# Substitutions in a minibinder against a Lactococcus garvieae ArsC/Spx/MgsR family protein

The target is an ArsC/Spx/MgsR family protein from *Lactococcus garvieae*, with the sequence: MMTIRVYYRGSCNSSRRALEWFEKYGLEIEEKSIRKLTREDLIHFLSLSDDGIPSVMKRESGSRASVQKALALFKTMTFNEAVQYLLSHTDLIRTPLVLEKNKHMIGYNEEEVQKFLPKAYRRQKSLR

The starting design is a 69-residue minibinder: MIEELIEEVKKDSRIDYKYVATLLFRELRKIIDEYEGEDEDEEELFEEREKLIEEFDAIYEAIRAKEQQ

Folding the sequences together gives this model.
């Protein structure tokens, strides 16, 4: 059970590039709208992240005010309350979010995405 | 351990949201580290994290109650 899960947003170029990359390498993935982000997956992303909640928040200038408002609110929220807030405001969350067990990627990065290639594929690549 | 921390929060004004958040993320990371094996049960991982979150939420509530006096 090594299913790669990709949370995406239709208006996001980085999401599109990630989906194209997985298709290019023929990797089986489960595509999900960011609006369908589950609590289980969000908590897993946060647990794998170095900076916790800020690591999954949008960093674009157009989202800065709403992100800063949410970050201020989180300072006085329980963890569970902050998670529920994020699940109700998925427009604040970076896309794509890519998860395969303990491997994660937040946003699209050409170097980071390589870690999702199977070990056998990486060995075979060197023979070319 | 949770009850002891709640009592400490009531007595010690230096225990705040930031301190509790740091402890929570540290403990969440430890659970992930134990889950490195490919044959580990994902449901067990989730349940363990949910239990931890509920315990830390109780500590957060104690801090909130103290601050509202």
């Amino acid at each position: 059970m090594m299913t790669i899960r990709v949370y995406y947003r239709g208006s996001c170029n980085s999401s599109r590039r990630a989906l194209e990359w997985f298709e290019k390498y023929g990797l089986e993935i489960e595509e999900k709208s960011i609006r369908k982000l589950t609590r289980e997956d969000l908590i897993h992303f946060l647990s794998l992240s170095d900076d916790g909640i800020p690591s999954v928040m949008k960093r674009e200038s157009g989202s800065r005010a709403s992100v800063q408002k949410a970050l201020a609110l989180f300072k006085t929220m329980t963890f569970n309350e902050a998670v529920q807030y994020l699940l109700s405001h998925t427009d604040l969350i970076r896309t794509p979010l890519v998860l395969e067990k303990n491997k994660h990627m937040i946003g699209y990065n050409e170097e980071e995405v390589q870690k999702f290639l199977p070990k056998a594929y990486r060995r075979q690549k060197s023979l070319r | 351990m949770i009850e002891e921390l709640i009592e400490e929060v009531k007595k010690d004004s230096r225990i705040d949201y930031k301190y509790v958040a740091t402890l929570l993320f540290r403990e969440l990371r430890k659970i992930i580290d134990e889950y490195e094996g490919e044959d580990e049960d994902e449901e067990e991982l989730f349940e363990e994290r949910e239990k931890l979150i509920e315990e830390f939420d109780a500590i957060y509530e104690a801090i909130r109650a103290k601050e509202q006096q």

All structures and binding outcomes described here are computed predictions rather than measurements.

## R29H+E38I+R49N

Binder R29 forms a salt bridge with target D50 and hydrogen bonds to the target backbone at S47 and S49. Binder E38 grazes target K101, while R49 packs against target I43 and H44 and hydrogen-bonds to H44 and S47. In predicted binding, the mutant underperforms the starting sequence, which remains the working design. It cannot be placed reliably, perhaps because two polar networks are disturbed together.

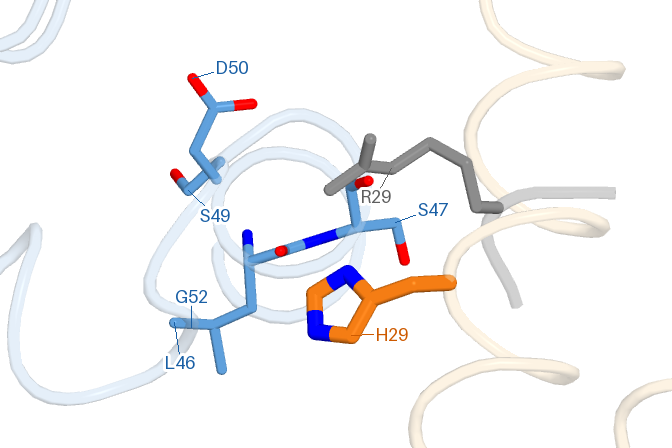
R29H overlaid on the earlier pose, with the old side chain gray, the new one orange, and target L46, S47, S49, D50 and G52 blue. Each close-up shows one of several predicted models, with close polar atoms joined by dashes; some don't hold up in repeat predictions, and the text doesn't count them.

## Y17N+F46R+R64L

Binder Y17 rests on target T76, F46 lies against target E40, and R64 pairs with target E81. The prediction flags this mutant as probably far looser than the working design. No dependable complex emerges; losing two aromatic rings and a salt bridge could explain this.

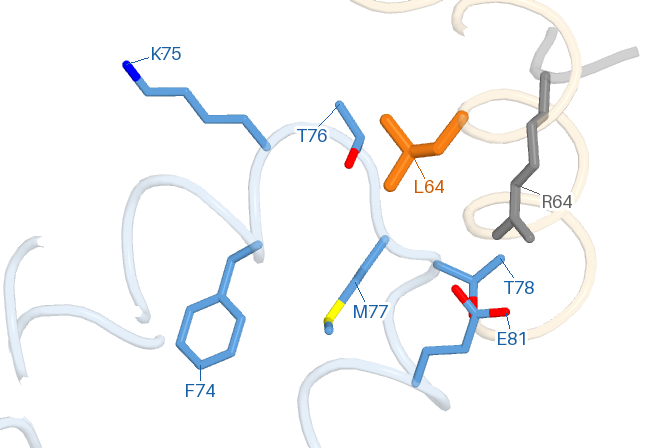
R64L overlaid on the earlier pose, near target T76, T78 and E81.

## Y17E+L24R+Y35N

In the binder's second helix, Y17 contacts target T76 and L24 contacts target F79; loop residue Y35 brushes target K101 and N102. Following these substitutions, predicted binding is greatly reduced. The binder's position is uncertain, although a charged arginine plausibly suits the nonpolar ring of F79 less well than leucine does.

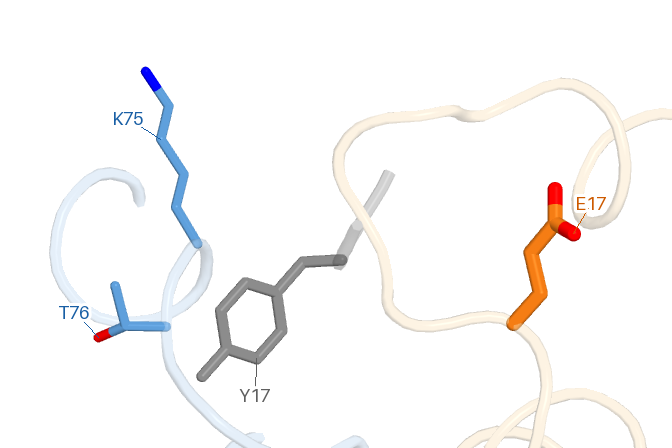
Y17E overlaid on the earlier pose, beside target K75 and T76.

## R29E+I53V+R64K

Binder R29 and R64 form salt bridges with target D50 and E81, respectively, and binder I53 packs against target I43 and F79. The mutant's modelled binding falls far below that of the working design. There is no trustworthy geometry to inspect, but repulsion between the new glutamate and target D50 is a likely contributor.

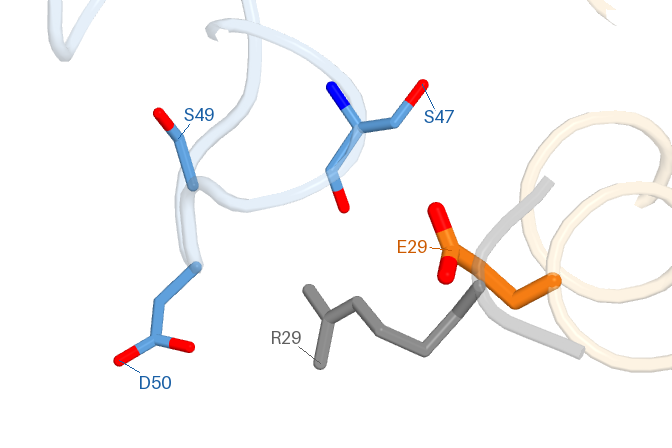
R29E overlaid on the earlier pose, with target S47, S49 and D50.

## Y60F

Y60, in the binder's third helix, lies against target M77 and T78. The prediction marks Y60F as probably tighter, and it becomes the working design. F60 packs against target T78 and F79, and binder D57 gains hydrogen bonds to target T78 and the backbone of N80. Removing the hydroxyl may let the ring settle toward the nonpolar F79, bringing the neighboring helical turn into better hydrogen-bonding geometry.

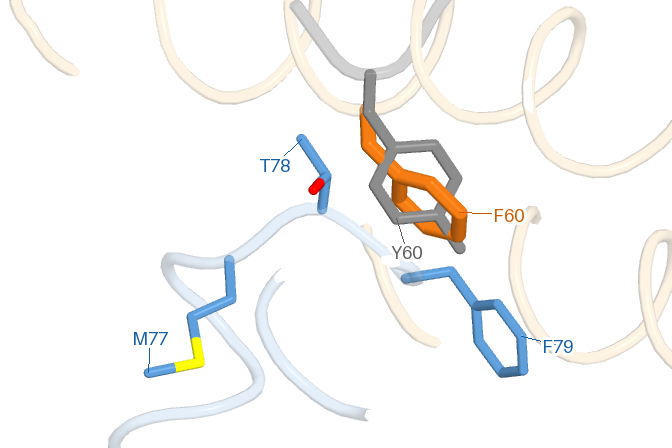
Y60F with target M77, T78 and F79.

## F25T

Binder F25, in the second helix, covers target L46, G52 and F79. Following F25T, predicted binding is essentially unaltered, and the working design keeps F25. Threonine only skims the surface, but binder L28 now packs against target S47. This contact may compensate, or the ring may contribute less than its size suggests.

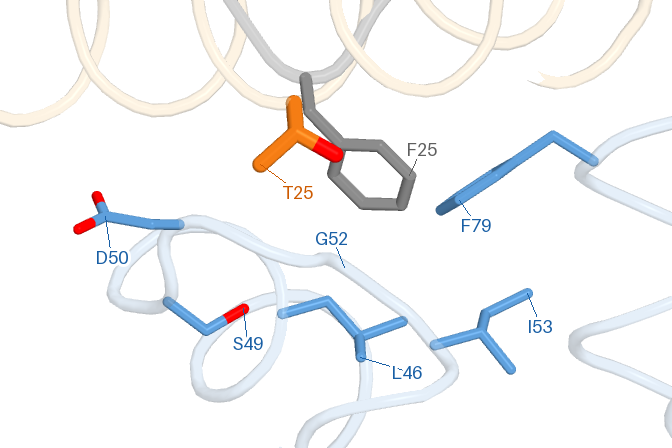
F25T with target L46, G52 and F79.

## R49I

From the binder's third helix, R49 lies along target I43 and H44 and hydrogen-bonds to H44 and S47. The mutant is predicted to underperform the working design by a wide margin. No reliable arrangement is found, but this single substitution isolates the position. Isoleucine is branched near the backbone and has no polar tip, so it probably fits this partly polar patch poorly.

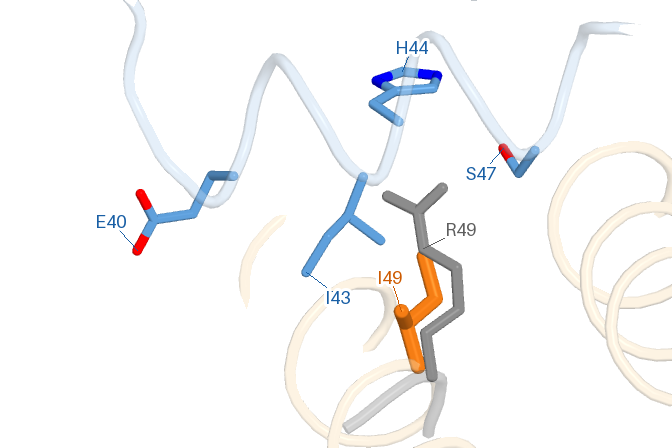
R49I with target E40, I43, H44 and S47.

## L28A+E36M+E38N

Binder L28 lightly touches target S47. In the binder's loop, E36 makes a backbone hydrogen bond to target K101, and E38 grazes target M1 and K101. The mutant is flagged as likely to bind much more loosely. Its placement is unresolved, and the earlier contacts, being light or made through the backbone, do not readily explain the loss.

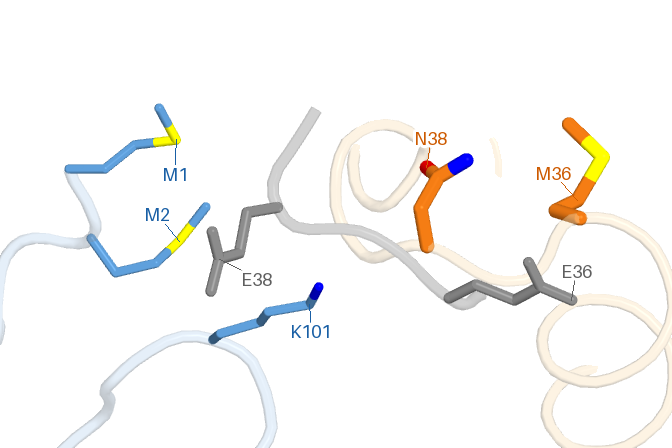
E36M+E38N overlaid on the earlier pose, near target M1, M2 and K101.

## F25N+L28I+E50D

Binder F25 contacts target L46, G52 and F79, L28 brushes target S47, and E50 pairs with target R39. With these substitutions, computed binding drops sharply. No convincing pose results. The shorter aspartate may struggle to reach R39, whereas ring loss alone is an unlikely cause, given that F25T is tolerated.

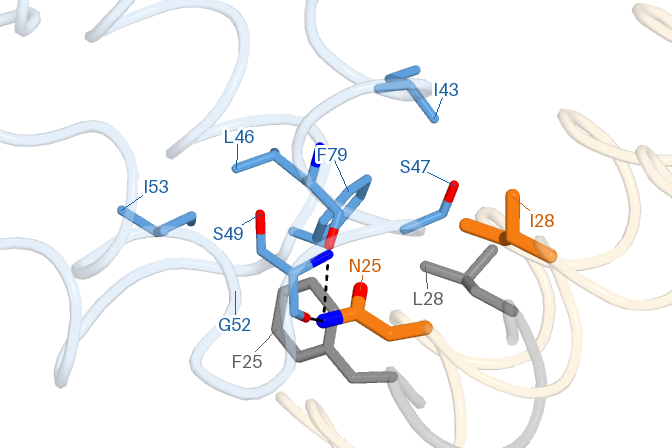
F25N+L28I with target L46, S47, G52 and F79.

## D57E

Binder D57, in the third helix, sits against target T78 and N80, hydrogen-bonding to both and to the backbone of F79 and N80. The D57E mutant's predicted binding trails the working design badly. Its bound position is unclear. Since the charge is unchanged, the extra methylene probably carries the carboxylate beyond these closely spaced partners.

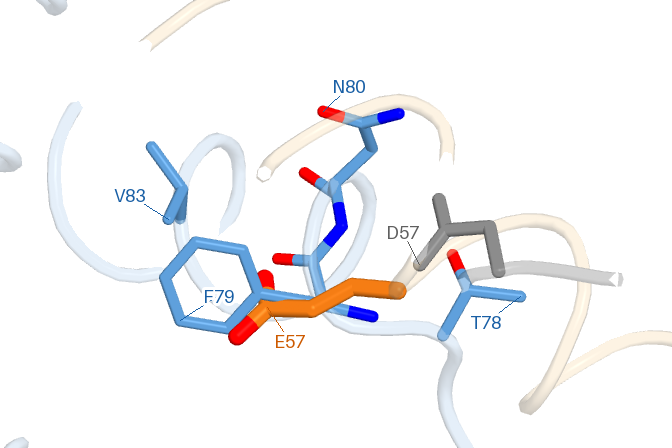
D57E overlaid on the earlier pose, with target T78, F79 and N80.

## L24Y+R49M+E50P

Binder L24 touches target F79, R49 engages target I43, H44 and S47, and E50 pairs with target R39. The prediction points to much looser binding than in the working design. No credible complex forms. Proline removes the salt bridge and may distort the third helix, although its effect cannot be separated from the others.

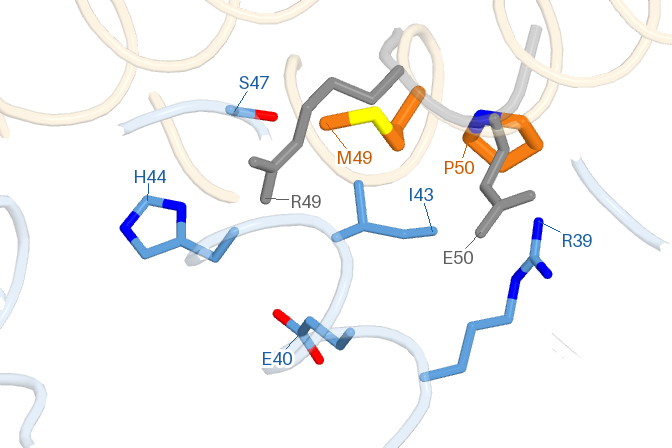
R49M+E50P overlaid on the earlier pose, near target R39, I43, H44 and S47.

## D39N+F46Y+R49H

Binder loop residue D39 has no persistent target contact, F46 rests on target E40, and R49 spans target I43, H44 and S47. Following the substitutions, expected binding is much reduced. The model settles on no clear pose; histidine may lack the reach and flexibility that suit position 49.

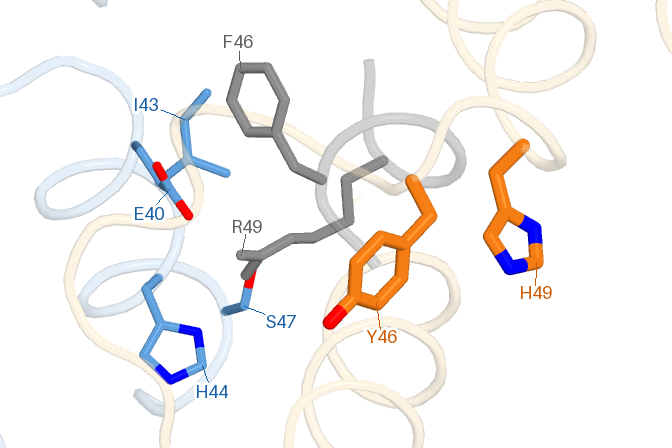
F46Y+R49H overlaid on the earlier pose, with target E40, I43, H44 and S47.

## L24R+F25Y+L45Q

Binder L24 and F25 both contact target F79, with F25 also covering target L46 and G52; binder L45 grazes target H44. In modelled binding, the mutant greatly underperforms the working design. Its orientation is uncertain, but adding a charge and a hydroxyl around F79 plausibly disrupts a nonpolar cluster.

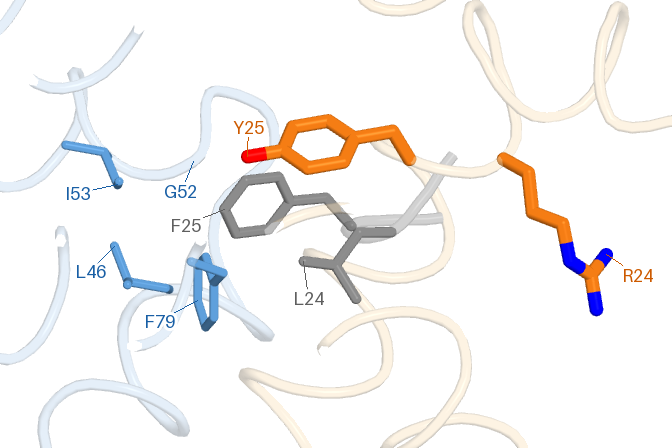
L24R+F25Y overlaid on the earlier pose, near target L46, G52 and F79.

## Y17F+E50P+E61R

Binder Y17 now rests on target K75, E50 pairs with target R39, and E61 contacts target T78 close to the like-charged target E81. The mutant is flagged as probably a far weaker binder. It has no dependable pose. The helical proline, shared with L24Y+R49M+E50P, is again a reasonable suspect.

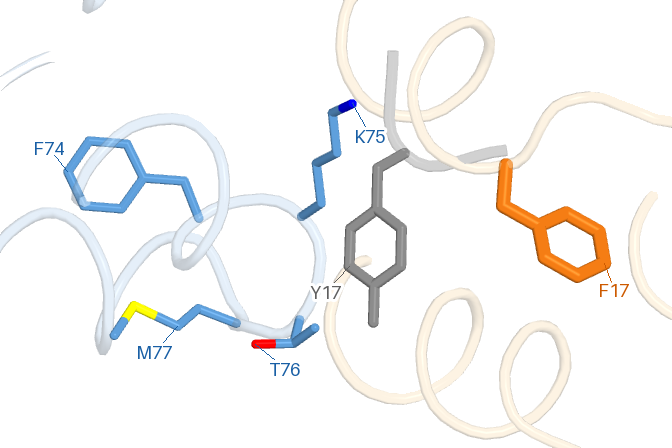
Y17F overlaid on the earlier pose, beside target F74, K75, T76 and M77.

## G37L+E38W+R49S

Binder G37 makes a backbone hydrogen bond to target K101, E38 brushes target M1 and K101, and R49 engages target I43, H44 and S47. After these substitutions, predicted binding falls steeply. The complex is poorly defined. Bulky residues may alter the loop's shape, and serine is probably too short to replace arginine.

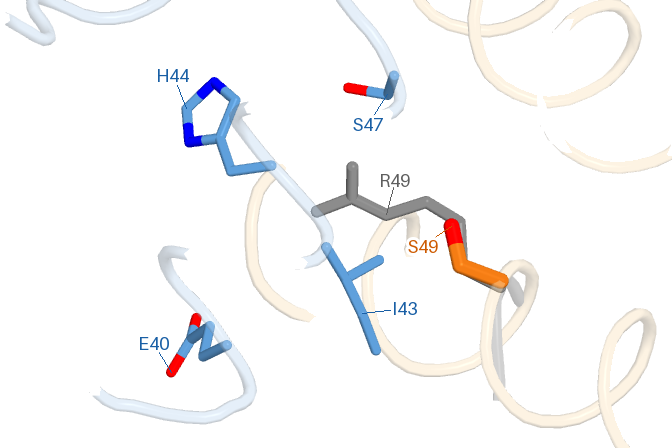
R49S with target E40, I43, H44 and S47.

## F46W+E48K+E61R

In the binder's third helix, F46 lies against target E40, E48 has no lasting target contact, and E61 touches target T78 near E81. The mutant's predicted binding outperforms the working design, and all three substitutions carry forward.

W46 only grazes target H44, R61 only grazes target T78, and K48 remains without a partner. Binder I32 and Y35 gain backbone hydrogen bonds to target N102 and K101, respectively, and Y35 packs against target H44. Meanwhile, binder R49 loses its hold on H44, and F60 leaves target F79. Relief of repulsion near target E81 and closer seating of the loop could each contribute, but no substitution is isolated.

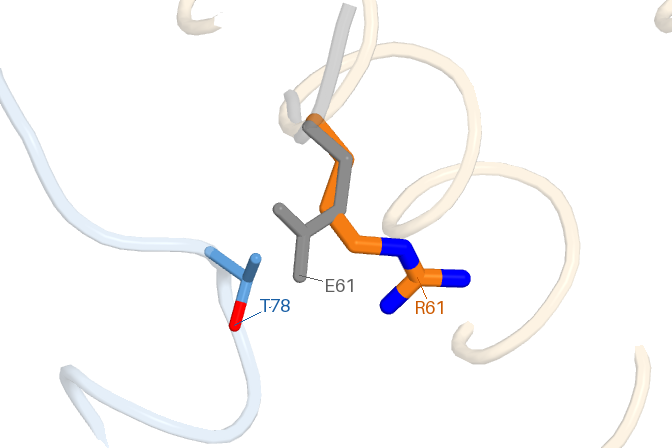
E61R beside target T78.

## L24K+F25W+F60V

Binder L24 contacts target F79, F25 covers target L46, G52 and F79, and F60 rests on target T78. The prediction marks this mutant as probably far looser than the working design.

K24 still touches target F79, W25 meets target G52, I53 and F79, and V60 retains target T78. Binder W46 gains packing against target E40 and I43, and R49 regains its hydrogen bond to target H44, but the newly acquired I32 and Y35 contacts disappear. That loss, a charge beside F79 and a smaller residue at 60 may together outweigh the gains.

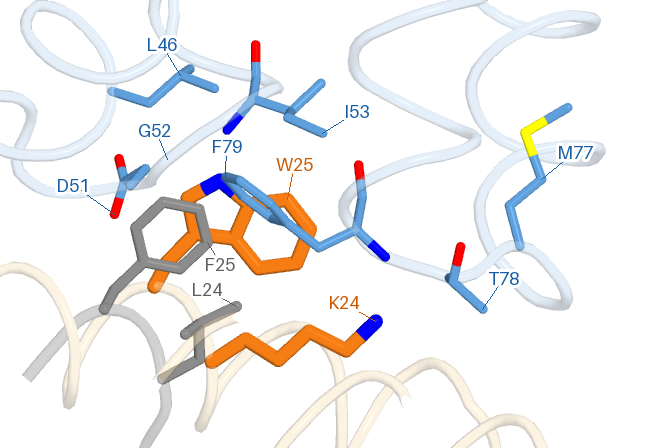
L24K+F25W with target L46, G52, I53 and F79.

## Y17H+R49Q+R61K

Binder Y17 lies against target K75, R49 now packs only against target I43, and R61 skims target T78. Following these substitutions, predicted binding is enhanced, and the mutant becomes the working design.

H17 keeps the K75 contact and adds hydrogen bonds to the target backbone at F74 and M77. Q49 retains target I43, and K61 packs against target T78. Binder L28 gains target S47 and F79, while Y35 shifts its backbone hydrogen bond from target K101 to N102. Hydrogen bonds from binder E36 to target N102 and from binder D57 to the target F79 backbone are lost.

The histidine's new bonds are a plausible, though unisolated, source of the gain. Glutamine may suffice at 49 because Y35 has already taken over the contact with target H44.

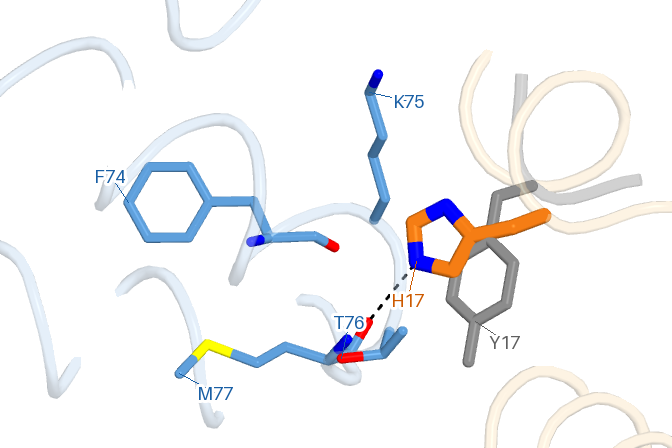
Y17H with target F74, K75, T76 and M77.

## I32M+E50Q+D57S

Binder I32 packs against target H44, S47 and L48 and makes a backbone hydrogen bond to target N102. Binder E50 pairs with target R39, and D57 contacts target T78. The mutant's computed binding falls far short of the working design. No reliable pose remains; the lost salt bridge and altered packing at 32 and 57 may all contribute.

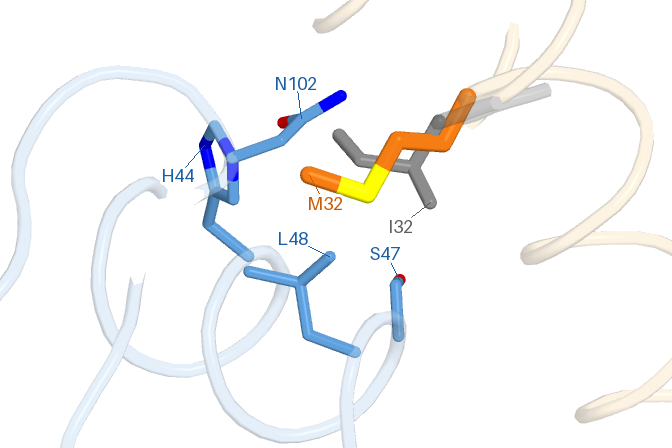
I32M overlaid on the earlier pose, with target H44, S47, L48 and N102.

## The final design and what the target favors

The best design overall carries Y17H+F46W+E48K+R49Q+Y60F+E61K. It is predicted to bind far better than the start, with a confidently modelled interface.

Its sequence is: MIEELIEEVKKDSRIDHKYVATLLFRELRKIIDEYEGEDEDEEELWEKQEKLIEEFDAIFKAIRAKEQQ

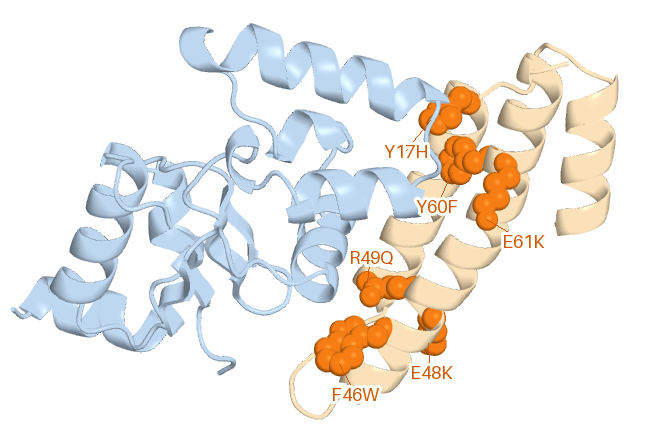
The final complex, with the target pale blue, the binder pale orange, and side chains that differ from the start as orange spheres.

The predictions favor a nonpolar center. Binder L24, F25, L28 and I53 surround target F79, while I32 covers target H44, S47 and L48. Threonine is tolerated at 25, but every mutant with a charge at 24 fares much worse, always alongside other substitutions. At 60, beside target T78, phenylalanine is preferred to tyrosine, the only gain traced to a single substitution.

Around this center, the favored designs match the target's charges: binder R29, E50 and R64 pair with target D50, R39 and E81, respectively. Binder Y35 and E36 hold target N102 and K101 through backbone hydrogen bonds. A basic residue at 61, tryptophan at 46 and a hydrogen-bonding histidine at 17 all accompany predicted gains, though only in combinations.

Side-chain shape also appears to matter. Binder position 57 favors the short aspartate over glutamate, and position 49 favors a flexible chain with a polar end, arginine or, in the later background, glutamine. The predictions argue most directly against D57E and R49I, and more tentatively against disrupting the salt bridges, placing proline in the third helix, or remodelling binder loop positions 36 to 38.